Engineer: This site asks a binder to manage charge and grease at once. Several acids crowd loops around a helix that offers only a small oily patch, two arginines sit close by, and a cysteine-rich loop borders the whole. The target is CDP-6-deoxy-L-threo-D-glycero-4-hexulose-3-dehydrase reductase from Hyphomicrobiales, and the binder is a nanobody.
Target sequence: MTMTDESMSRETMDAPAMATVRFEPDGVEVVMEPDETILEAGLRAGIAIPCSCCEGMCGTCRMQKLSGEVDMQQNGALFDDEVEAGEILACCSRPLGAVVVRLP
Starting nanobody: QVQLVESGGGLVQPGGSLRLSCAASGSTSSIRFMGWYRQAPGEQRESVASMGRYGPTVYADSVKGRFTISRDNAKNTVALQMNSLKPEDTAVYYCHAFTRLRGMLNMYWGQGTQVTVSS

Computed backbone of the complex, before any changes:
């Protein structure tokens, strides 16, 4: 399991490869935990994000992605043109790097 | 199900310190993060500090540098060290825990502990 001794210095928060999400307009930036969705990160940061089904079916957690890439495993709440326009579902989206989203 | 028990509130003078503690019991392996909200009379409940399962913390701007959230993983306990307290910190402080189990999301709350900062 253990990483190298150099990786033990990871207890510093300087790991630039970690995924992050910034919530606009608040400006709150959150470092993602493993397997954490944007919804979970937002709630951990005290941001109210509505979620009814929380499985990518209803669209309640939709927001706009301003930059970055996400892995989104939705179940039909967004049409292809909405996804192309930058809409994402917070409840089933995980950043692949640094991502910025705007709350509706 | 998760049960949360808070302790450590009370009356303190401005500039003083308090340490709140919150112990989680029950289905604690599903907890993704724990933290503290507060609610002053006539105000909406607001986030104060949170700590994720793997350690990342988030603080409200109004408490940064004064409050520190910490965790005892062996006991599923989070603590909030509150230093340099101000009258504006007077509120009921609620522990909360967020869980995810097989896709089900739940938020659990303690009953709250009063913190009063007054001369």
């Amino acid at each position: 399991m253990t990483m190298t001794d150099e990786s033990m210095s990871r207890e510093t928060m300087d790991a630039p490869a970690m995924a992050t999400v910034r919530f606009e307009p608040d400006g709150v930036e959150v470092v993602m935990e493993p397997d954490e969705t944007i919804l979970e990160a937002g709630l951990r940061a005290g941001i109210a994000i509505p979620c009814s089904c929380c499985e990518g079916m209803c669209g309640t957690c939709r927001m706009q992605k301003l930059s970055g890439e996400v892995d989104m495993q939705q179940n039909g709440a967004l049409f292809d043109d909405e996804v192309e326009a930058g809409e994402i579902l917070a409840c089933c989206s995980r950043p692949l790097g640094a991502v910025v989203v705007r709350l509706p | 199900q998760v049960q949360l028990v808070e302790s450590g509130g009370g009356l303190v003078q401005p500039g003083g310190s308090l340490r709140l503690s919150c112990a989680a019991s029950g289905s604690t392996s599903s907890i993704r993060f724990m933290g503290w909200y507060r609610q002053a009379p006539g105000e909406q409940r607001e986030s104060v500090a949170s700590m994720g399962r793997y350690g990342p913390t988030v603080y409200a701007d109004s408490v940064k540098g004064r409050f520190t959230i910490s965790r005892d993983n062996a006991k599923n306990t989070v603590a909030l060290q509150m230093n340099s307290l101000k009258p504006e910190d007077t509120a009921v402080y609620y522990c909360h825990a967020f869980t995810r189990l097989r896709g089900m999301l739940n938020m659990y709350w303690g009953q709250g502990t009063q913190v009063t900062v007054s001369s």

Analyst: Both chains are numbered sequentially as shown, not by an antibody scheme. The structures are computed, not measured, and so is every binding effect we discuss: each is a prediction, and whether any design really binds is unknown. On the target, the acids are E33, D35, E36, E40 and E55, the oily patch is L39 and L43, and the arginines are R44 and R94. The nanobody covers them with all three CDRs.

Engineer: Round 1 is F33Q+R100K, made on the starting design. The first substitution puts a polar amide in place of an aromatic ring in CDR1; the second trades one cation for another in CDR3. How does the pair fare?

Analyst: It is far inferior by the score, so the starting design stays the best. Before the change, F33 lies against the target's L43 and R44, while R100 forms a salt bridge with D35 and E40 and hydrogen-bonds to the backbone of D35. Afterwards the prediction settles on no trustworthy arrangement, so there are no new contacts to read. Losing the ring's oily surface may matter, but the pair can't be separated.

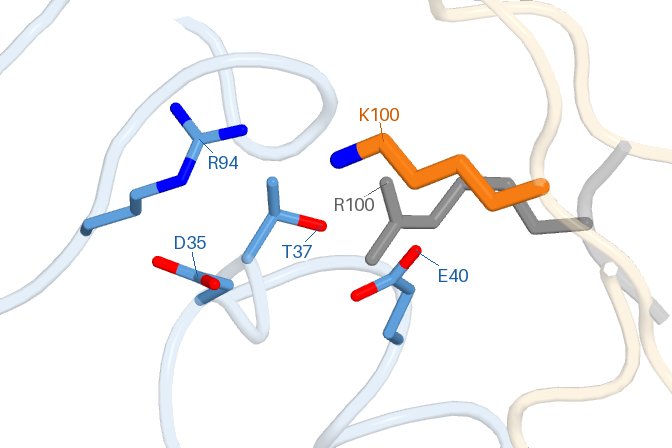
Close-up of R100K, with the old side chain in gray, the new one in orange and the target's D35, T37, E40 and R94 in blue. In every panel, a dashed line is a polar contact in that particular model; a bond that most other predictions lack is treated as absent in the text.

Engineer: Round 2 stays in CDR3 with F98L+M104R, again on the starting design. One substitution shrinks an oily side chain, and the other brings in a positive charge.

Analyst: The pair is predicted to bind better and becomes the best design so far. F98 touches the target's E40 and L43; L98 keeps only L43. Position 104 has no steady target contact before or after, so the contacts give R104 no visible role. Nearby, L105 moves off C54 and onto L39 and E40. Perhaps the smaller leucine lets the loop settle closer to the helix, though the two substitutions are not tested apart.

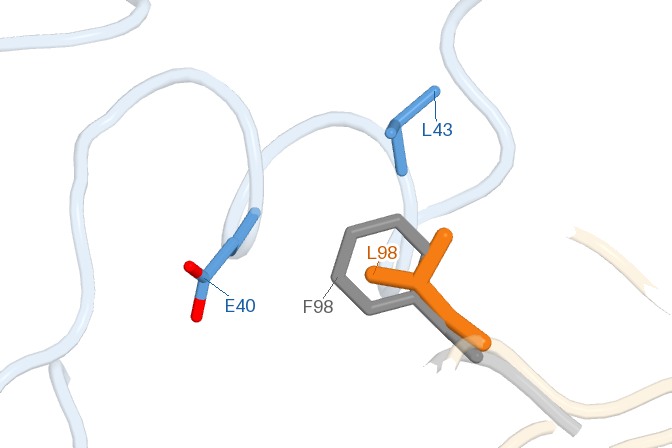
Close-up of F98L, with the target's E40 and L43.

Engineer: Round 3 is S50T+L105Y on that new design. It adds a methyl group in CDR2 and exchanges an aliphatic side chain for a phenol in CDR3.

Analyst: Predicted affinity rises, and this pair is carried forward too. T50 does what S50 did, hydrogen-bonding to the backbone of the target's R44 and resting against that residue. The larger difference is at 105. The leucine touches L39 and E40, whereas Y105 keeps both, reaches C54 and C91, and adds hydrogen bonds to T37 and E40. A side chain both aromatic and polar plausibly suits this mixed surface, but the credit formally belongs to the pair.

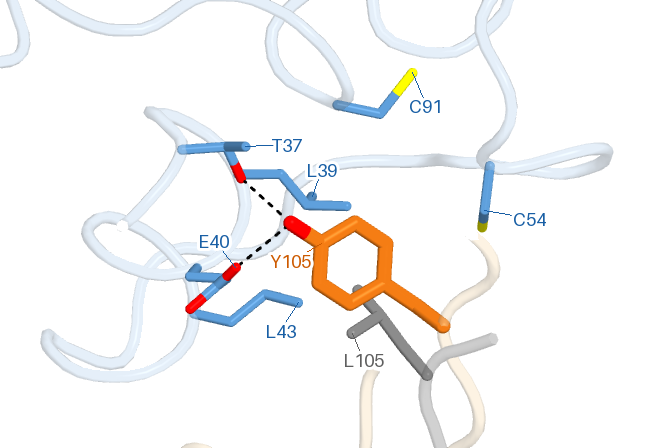
Close-up of L105Y, with the target's T37, L39, E40, L43, C54 and C91.

Engineer: Round 4 tries T50H+G103Q, so a ring goes into CDR2 and a longer polar side chain into CDR3.

Analyst: This one is inferior by the score, and the best design so far is unchanged. T50's hydrogen bond to the backbone of R44 disappears, and H50 makes only slight contact with that arginine. Q103 reaches toward more of the target than G103 did, adding C91 and R94 to C54 and E55, but all of these touches are faint. The lost hydrogen bond is a likely contributor.

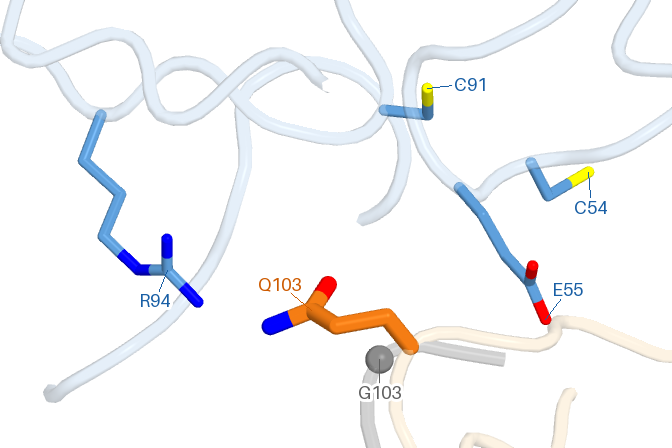
Close-up of G103Q, with the target's C54, E55, C91 and R94.

Engineer: Round 5 is G55F+Y105F. The second substitution removes just the hydroxyl from the tyrosine, while the first puts a large ring where CDR2 had no side chain.

Analyst: The pair is expected to hurt binding badly, and it is dropped. G55 only grazes the target's E33, while Y105 has its hydrogen bonds to T37 and E40 as well as its broad packing. The variant yields no dependable pose. F105 could keep the aromatic surface but not the hydrogen bonds, which may be part of the trouble; the bulk of F55 is an equally open suspect.

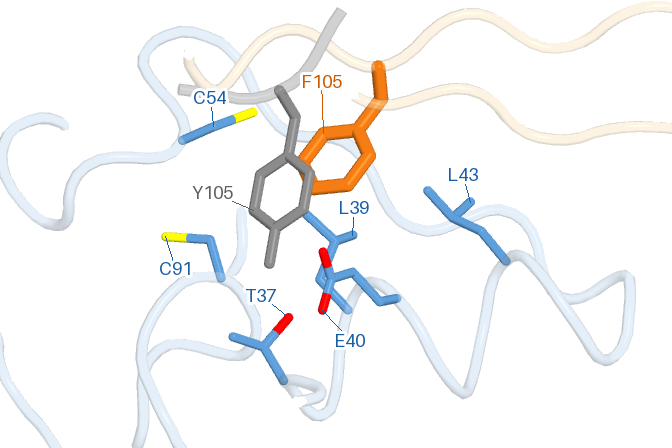
Close-up of Y105F, with the target's T37, L39, E40, L43, C54 and C91.

Engineer: In round 6, F33L+Y105L turns two aromatic side chains into leucines, one in CDR1 and one in CDR3.

Analyst: Far worse, by prediction, than the best design so far, which therefore stands. F33 had covered the target's L43 and R44, and Y105 had combined hydrogen bonds to T37 and E40 with contacts to L39, C54 and C91. No convincing placement replaces them. Leucine is oily but has neither an aromatic face nor a hydroxyl, so both sites lose something. How much each loss costs is unresolved.

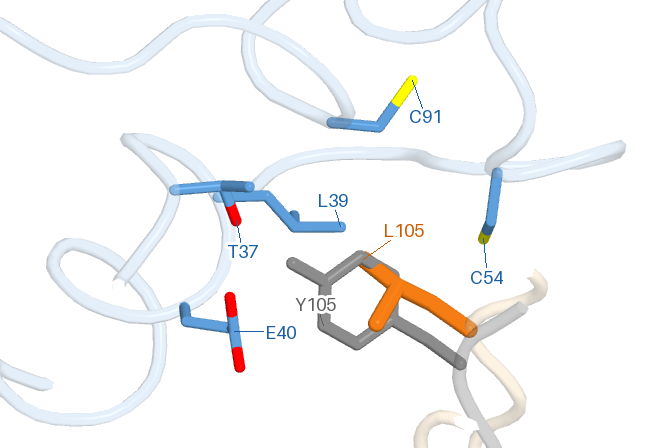
Close-up of Y105L, with the target's T37, L39, E40, C54 and C91.

Engineer: Round 7 brings in two acids, R32D+Y105D, in CDR1 and CDR3.

Analyst: Predicted affinity falls by a large margin, so neither acid is kept. R32 forms a salt bridge with the target's E40 and hydrogen-bonds to the backbone of P34 and D35; Y105 also hydrogen-bonds to E40. With aspartate at both positions, the model finds no credible docking. Negative charges facing an acidic surface should repel it, which is the simplest reading, though it can't be divided between the two sites.

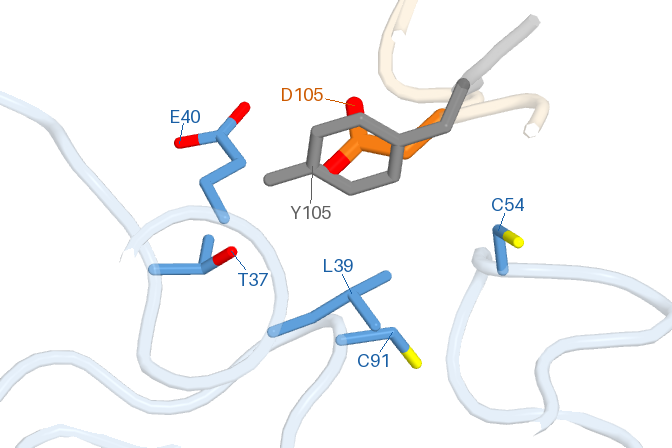
Close-up of Y105D, with the target's T37, L39, E40, C54 and C91.

Engineer: Round 8 is F33R+Y105V. A cation replaces the CDR1 ring, and a small aliphatic side chain replaces the CDR3 tyrosine.

Analyst: By the score it is far inferior, and the best design so far stays in place. F33 sits against L43 and R44 of the target, so an arginine there would bring a positive charge toward another. V105 can't make the tyrosine's hydrogen bonds to T37 and E40. Either could contribute, but the variant has no reliable pose to show which does.

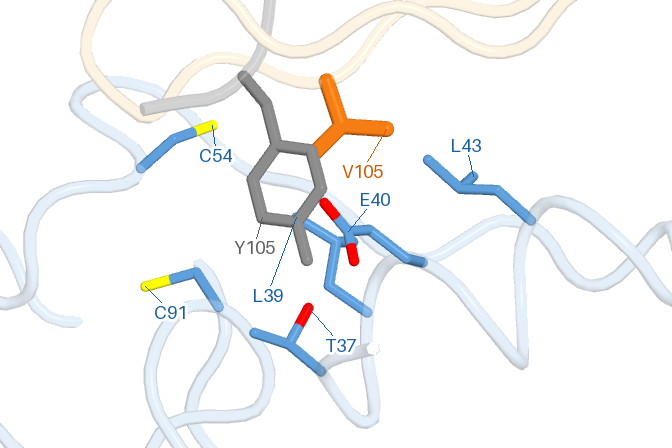
Close-up of Y105V, with the target's T37, L39, E40, L43, C54 and C91.

Engineer: Round 9, F33A+G103D, cuts the CDR1 ring down to a methyl group and adds an acid in CDR3.

Analyst: This pair is also predicted to bind much worse and goes no further. Here the contacts can be read. A33 still meets the target's R44 but no longer L43. R32 loses its hydrogen bonds to the backbone of P34 and D35, and R100 loses its own to D35. V58 gains V30 and Y105 gains L43, without rescuing the score. D103 makes only slight contact with C54. The missing ring probably leaves the oily patch poorly covered, though D103 may share the blame.

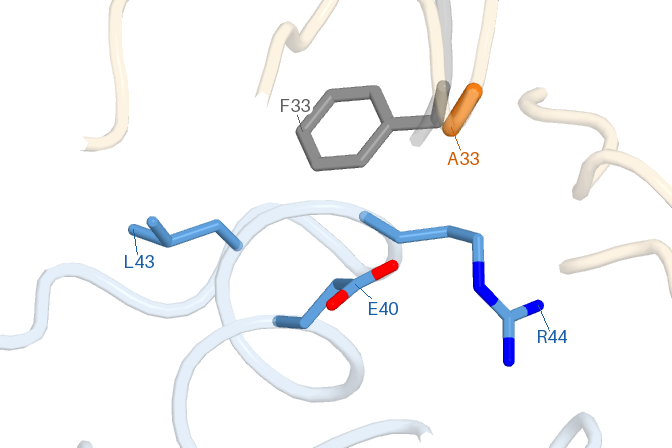
Close-up of F33A, with the target's E40, L43 and R44.

Engineer: Round 10 has a single substitution, R100Q, which keeps a polar side chain in CDR3 but removes its charge.

Analyst: It is expected to hurt, and R100 remains. With nothing else altered, the predicted drop belongs to this substitution. R100 pairs with the target's D35 and E40 and hydrogen-bonds to the backbone of D35, despite lying near the like-charged R94. Q100 has no steady contact at all. Two neighboring hydrogen bonds go as well, from R32 to the backbone of D35 and from the backbone of R53 to E33. An uncharged amide can't form the salt bridges, which likely explains much of the loss.

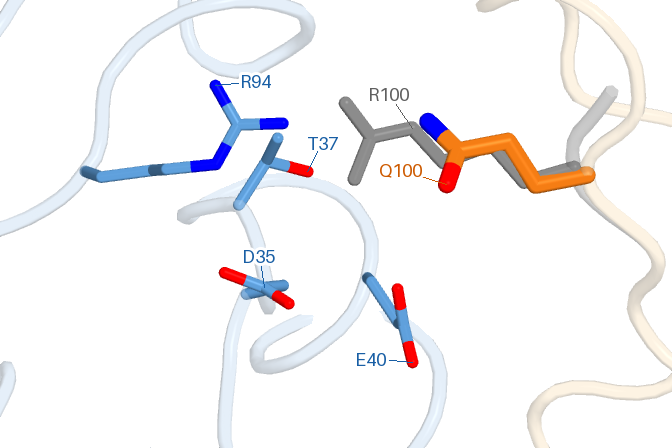
Close-up of R100Q, with the target's D35, T37, E40 and R94.

Engineer: Round 11 is another lone substitution, G52S, placing a small hydroxyl in CDR2.

Analyst: G52S is superior by the score and joins the best design so far. G52 only brushes the target's E33 and R44, while S52 hydrogen-bonds to E33. F33 also gains contact with E40, S47 with G46, and Y105 with T37. There is a price: R32 gives up its hydrogen bond to the backbone of D35, and the backbones of R53 and Y54 give up theirs to E33. A small polar group beside an acid is a sensible match, and the prediction favors the overall exchange.

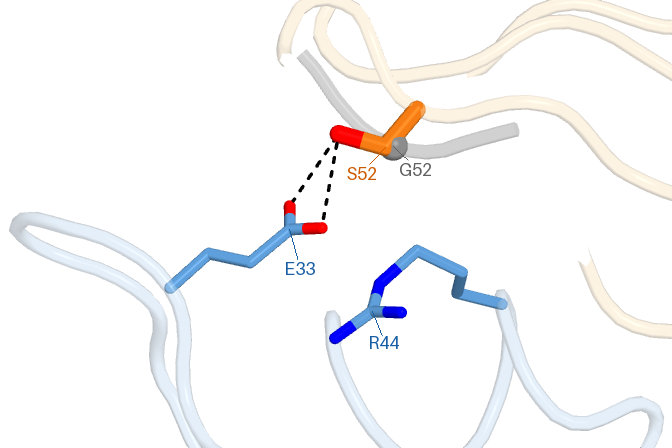
Close-up of G52S, with the target's E33 and R44.

Engineer: Round 12 is P56L+Y105L, which puts leucines in CDR2 and CDR3 of the updated design.

Analyst: Predicted affinity falls, and the pair is set aside. L56 does gain a footing on the target's V31 and E33, where P56 had little. L105, however, touches only L39 and E40, without the tyrosine's hydrogen bonds to T37 and E40. R32 and F33 also lose packing against E40, although R100 gains some there. The lost hydrogen bonds probably outweigh the added oily contact, but the substitutions come together.

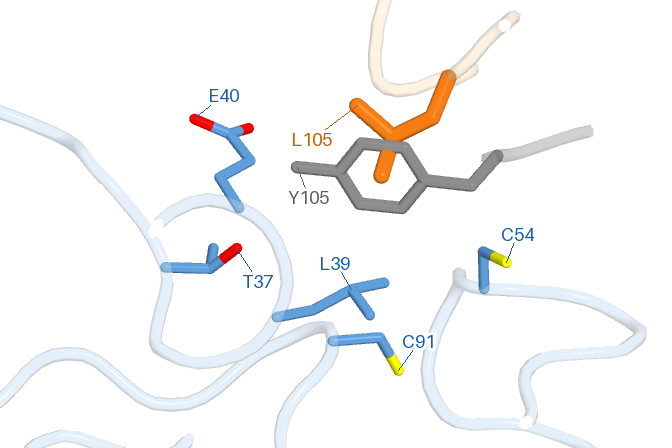
Close-up of Y105L, with the target's T37, L39, E40, C54 and C91.

Engineer: Round 13 takes R104 back to methionine: R104M, alone, in CDR3.

Analyst: The score hardly moves, so the best design so far keeps its arginine. In this design R104 forms a salt bridge with the target's E55. M104 gives that up but rests against the same residue, and Y105 picks up contact with C54. Those gains may offset the lost charge pairing. By prediction, then, this salt bridge is no great asset.

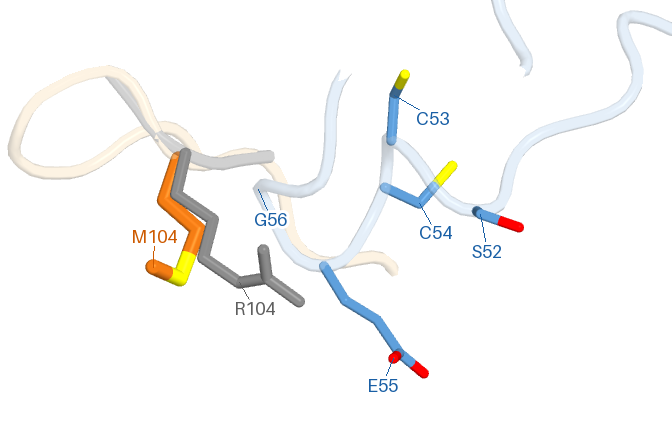
Close-up of R104M, with the target's S52, C53, C54, E55 and G56.

Engineer: Round 14 is P56R, also alone, adding a long cation to CDR2 near the acids.

Analyst: There is no real change in predicted affinity, and P56 stays. R56 looks busier than the proline: it lies along the target's V31 and E33 and forms a salt bridge with E33. But it also comes close to R44, which carries the same charge, and S47 loses its contact with G46. Attraction on one side and repulsion on the other may roughly cancel.

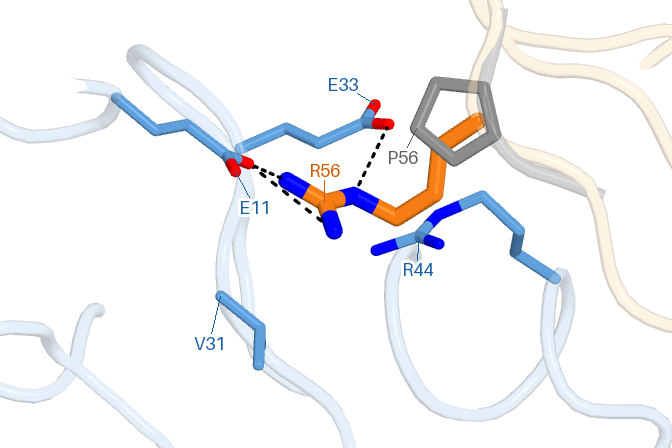
Close-up of P56R, with the target's E11, V31, E33 and R44.

Engineer: Round 15 combines R32I in CDR1 with L98F in CDR3, so an oily side chain replaces a cation and the phenylalanine returns at 98.

Analyst: The result is far inferior by the score, and both are rejected. I32 still touches the target's E40 but has neither the salt bridge to it nor the hydrogen bond to the backbone of P34. F98 keeps L43 and loses E40. Contacts from F33 to E40, S47 to G46 and Y105 to T37 vanish too. Removing the charge that faces E40 is a plausible cause, with the bulkier F98 a possible second.

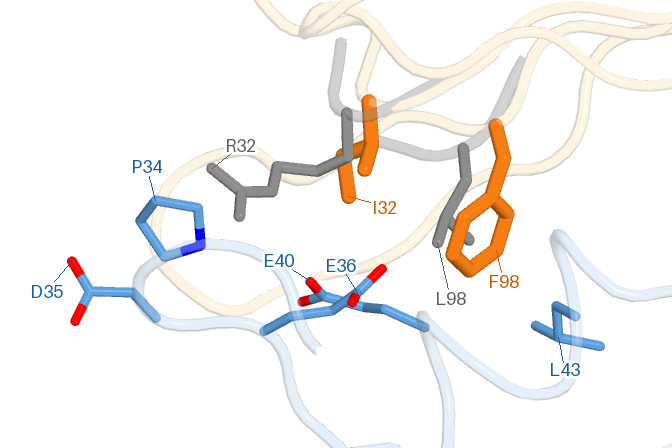
Close-up of R32I and L98F, with the target's P34, D35, E36, E40 and L43.

Engineer: Round 16 is Y54D+Y105A. One tyrosine becomes an acid in CDR2, and the other becomes a small methyl side chain in CDR3.

Analyst: Binding is predicted to be much worse, and the best design so far is untouched. Y54 rests against the target's E33 and P34, so D54 would set a negative charge beside an acid. A105 is too small to replace the tyrosine's packing and can't make its hydrogen bonds. No trustworthy pose emerges, so the two effects can't be weighed.

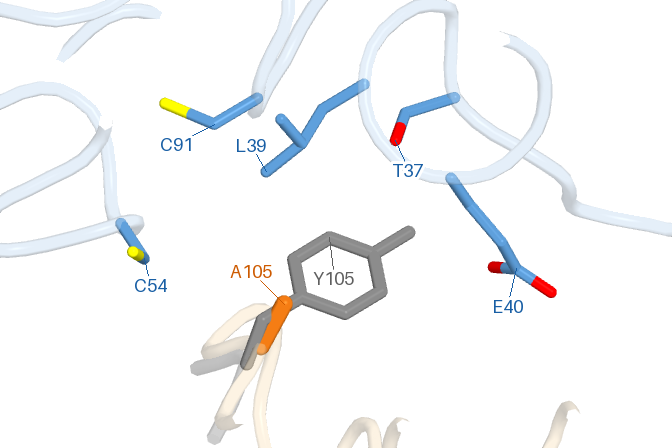
Close-up of Y105A, laid onto the earlier design's pose, with the target's T37, L39, E40, C54 and C91.

Engineer: Round 17, T50W+M107L, places a very large ring in CDR2 and makes a mild oily exchange in CDR3.

Analyst: By the score, this is a large step down, and T50 and M107 are retained. T50 hydrogen-bonds to the backbone of the target's R44 and lies against it; M107 only skims L43. The variant has no confident placement. Tryptophan is far bulkier than threonine and may not fit so close to R44. M107L looks the milder change, but it is not tested separately.

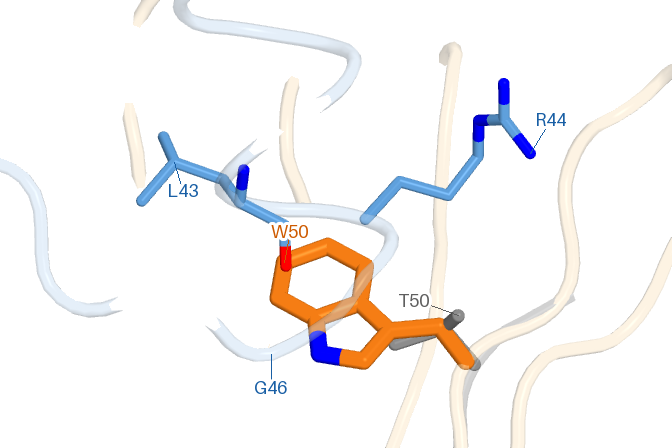
Close-up of T50W, laid onto the earlier design's pose, with the target's L43, R44 and G46.

Engineer: Round 18 is T50I+Y105D, an oily branched side chain in CDR2 with an acid in CDR3.

Analyst: It is expected to hurt severely and is not adopted. Isoleucine is close to threonine in size but has no hydroxyl, so it can't hydrogen-bond to the backbone of the target's R44. D105 would put a negative charge near E40, where Y105 makes a hydrogen bond. Both changes look unfavorable, yet without a dependable pose their shares stay unknown.

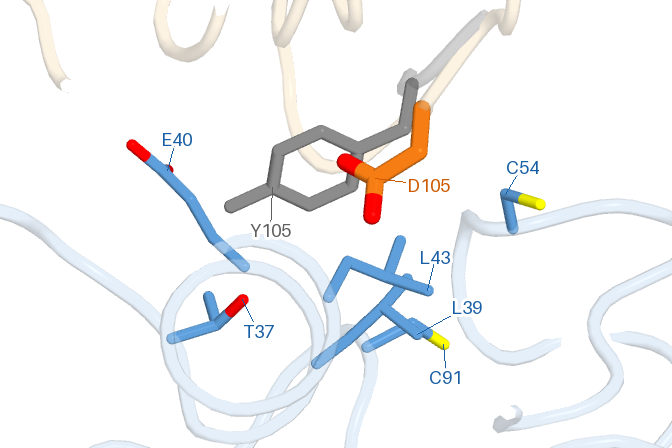
Close-up of Y105D, laid onto the earlier design's pose, with the target's T37, L39, E40, L43, C54 and C91.

Engineer: Round 19 is R32K+Y54W. The charge in CDR1 is preserved, and so is an aromatic ring in CDR2.

Analyst: Even so, the pair is inferior by the score, and the best design so far stands. K32 keeps its salt bridge with the target's E40 but not the hydrogen bond to the backbone of P34. W54 covers E33 and P34 just as Y54 did. P56 gains E33 and Y105 gains C54, while F33 loses E40, S47 loses G46, and R100 loses its hydrogen bond to the backbone of D35. Lysine seems to supply the charge without arginine's full set of contacts, though W54 may also contribute.

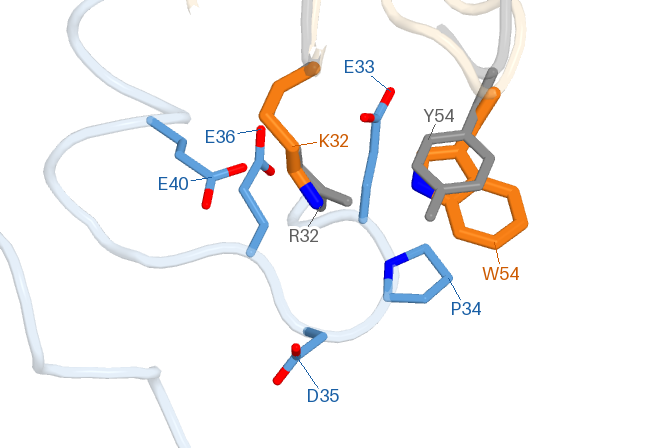
Close-up of R32K and Y54W, with the target's E33, P34, D35, E36 and E40.

Engineer: Which design is best overall, and how does it differ from the start?

Analyst: It is the one from round 11, carrying F98L+M104R+S50T+L105Y+G52S. It is far superior to the starting design by the score, though its predicted interface is only moderately confident.
Final nanobody: QVQLVESGGGLVQPGGSLRLSCAASGSTSSIRFMGWYRQAPGEQRESVATMSRYGPTVYADSVKGRFTISRDNAKNTVALQMNSLKPEDTAVYYCHALTRLRGRYNMYWGQGTQVTVSS

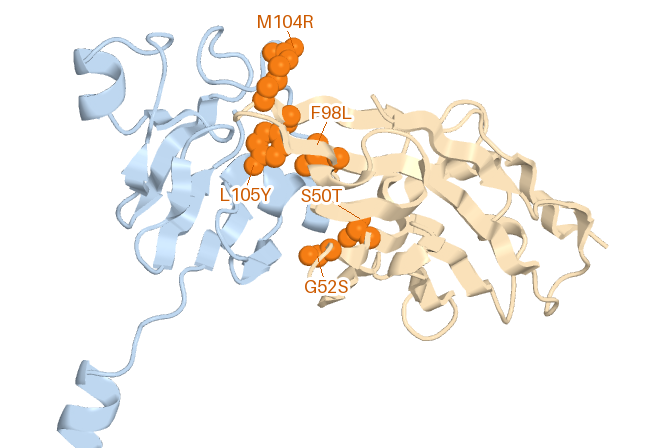
The whole final complex, with the target in pale blue, the binder in pale orange and the side chains that differ from the start as orange spheres.

Engineer: What, then, does this target want from a binder?

Analyst: The predictions favor positive charge toward the acids, a compact oily core over the helix, and small hydroxyls at the CDR2 edge. The clearest charge lesson is R100, since R100Q alone lowers the score; it pairs with the target's D35. R32 faces E40, and aspartate, isoleucine and lysine there all appear in losing pairs, so arginine is favored, though never tested in isolation.

For the oily patch, F33 covers L43 and R44. Glutamine, leucine, arginine and alanine all accompany large predicted losses, always beside another substitution. L98 is favored over phenylalanine, with the same caveat.

Y105 does two jobs, packing along L39 and hydrogen-bonding to T37 and E40. Phenylalanine, leucine, valine, alanine and aspartate all fall short in combinations, which suggests that ring and hydroxyl are both useful. At 50, serine and threonine can each hydrogen-bond to the backbone of R44, and the variants with histidine, tryptophan or isoleucine score worse. S52, tested alone, earns its place beside E33.

Positions 56 and 104 look tolerant: P56R and R104M barely shift the score, so an added salt bridge is no guarantee of a predicted gain. What to avoid is acid facing the acidic surface, bulk at position 50, and the loss of either the charge at 100 or, more tentatively, the aromatic ring at 33.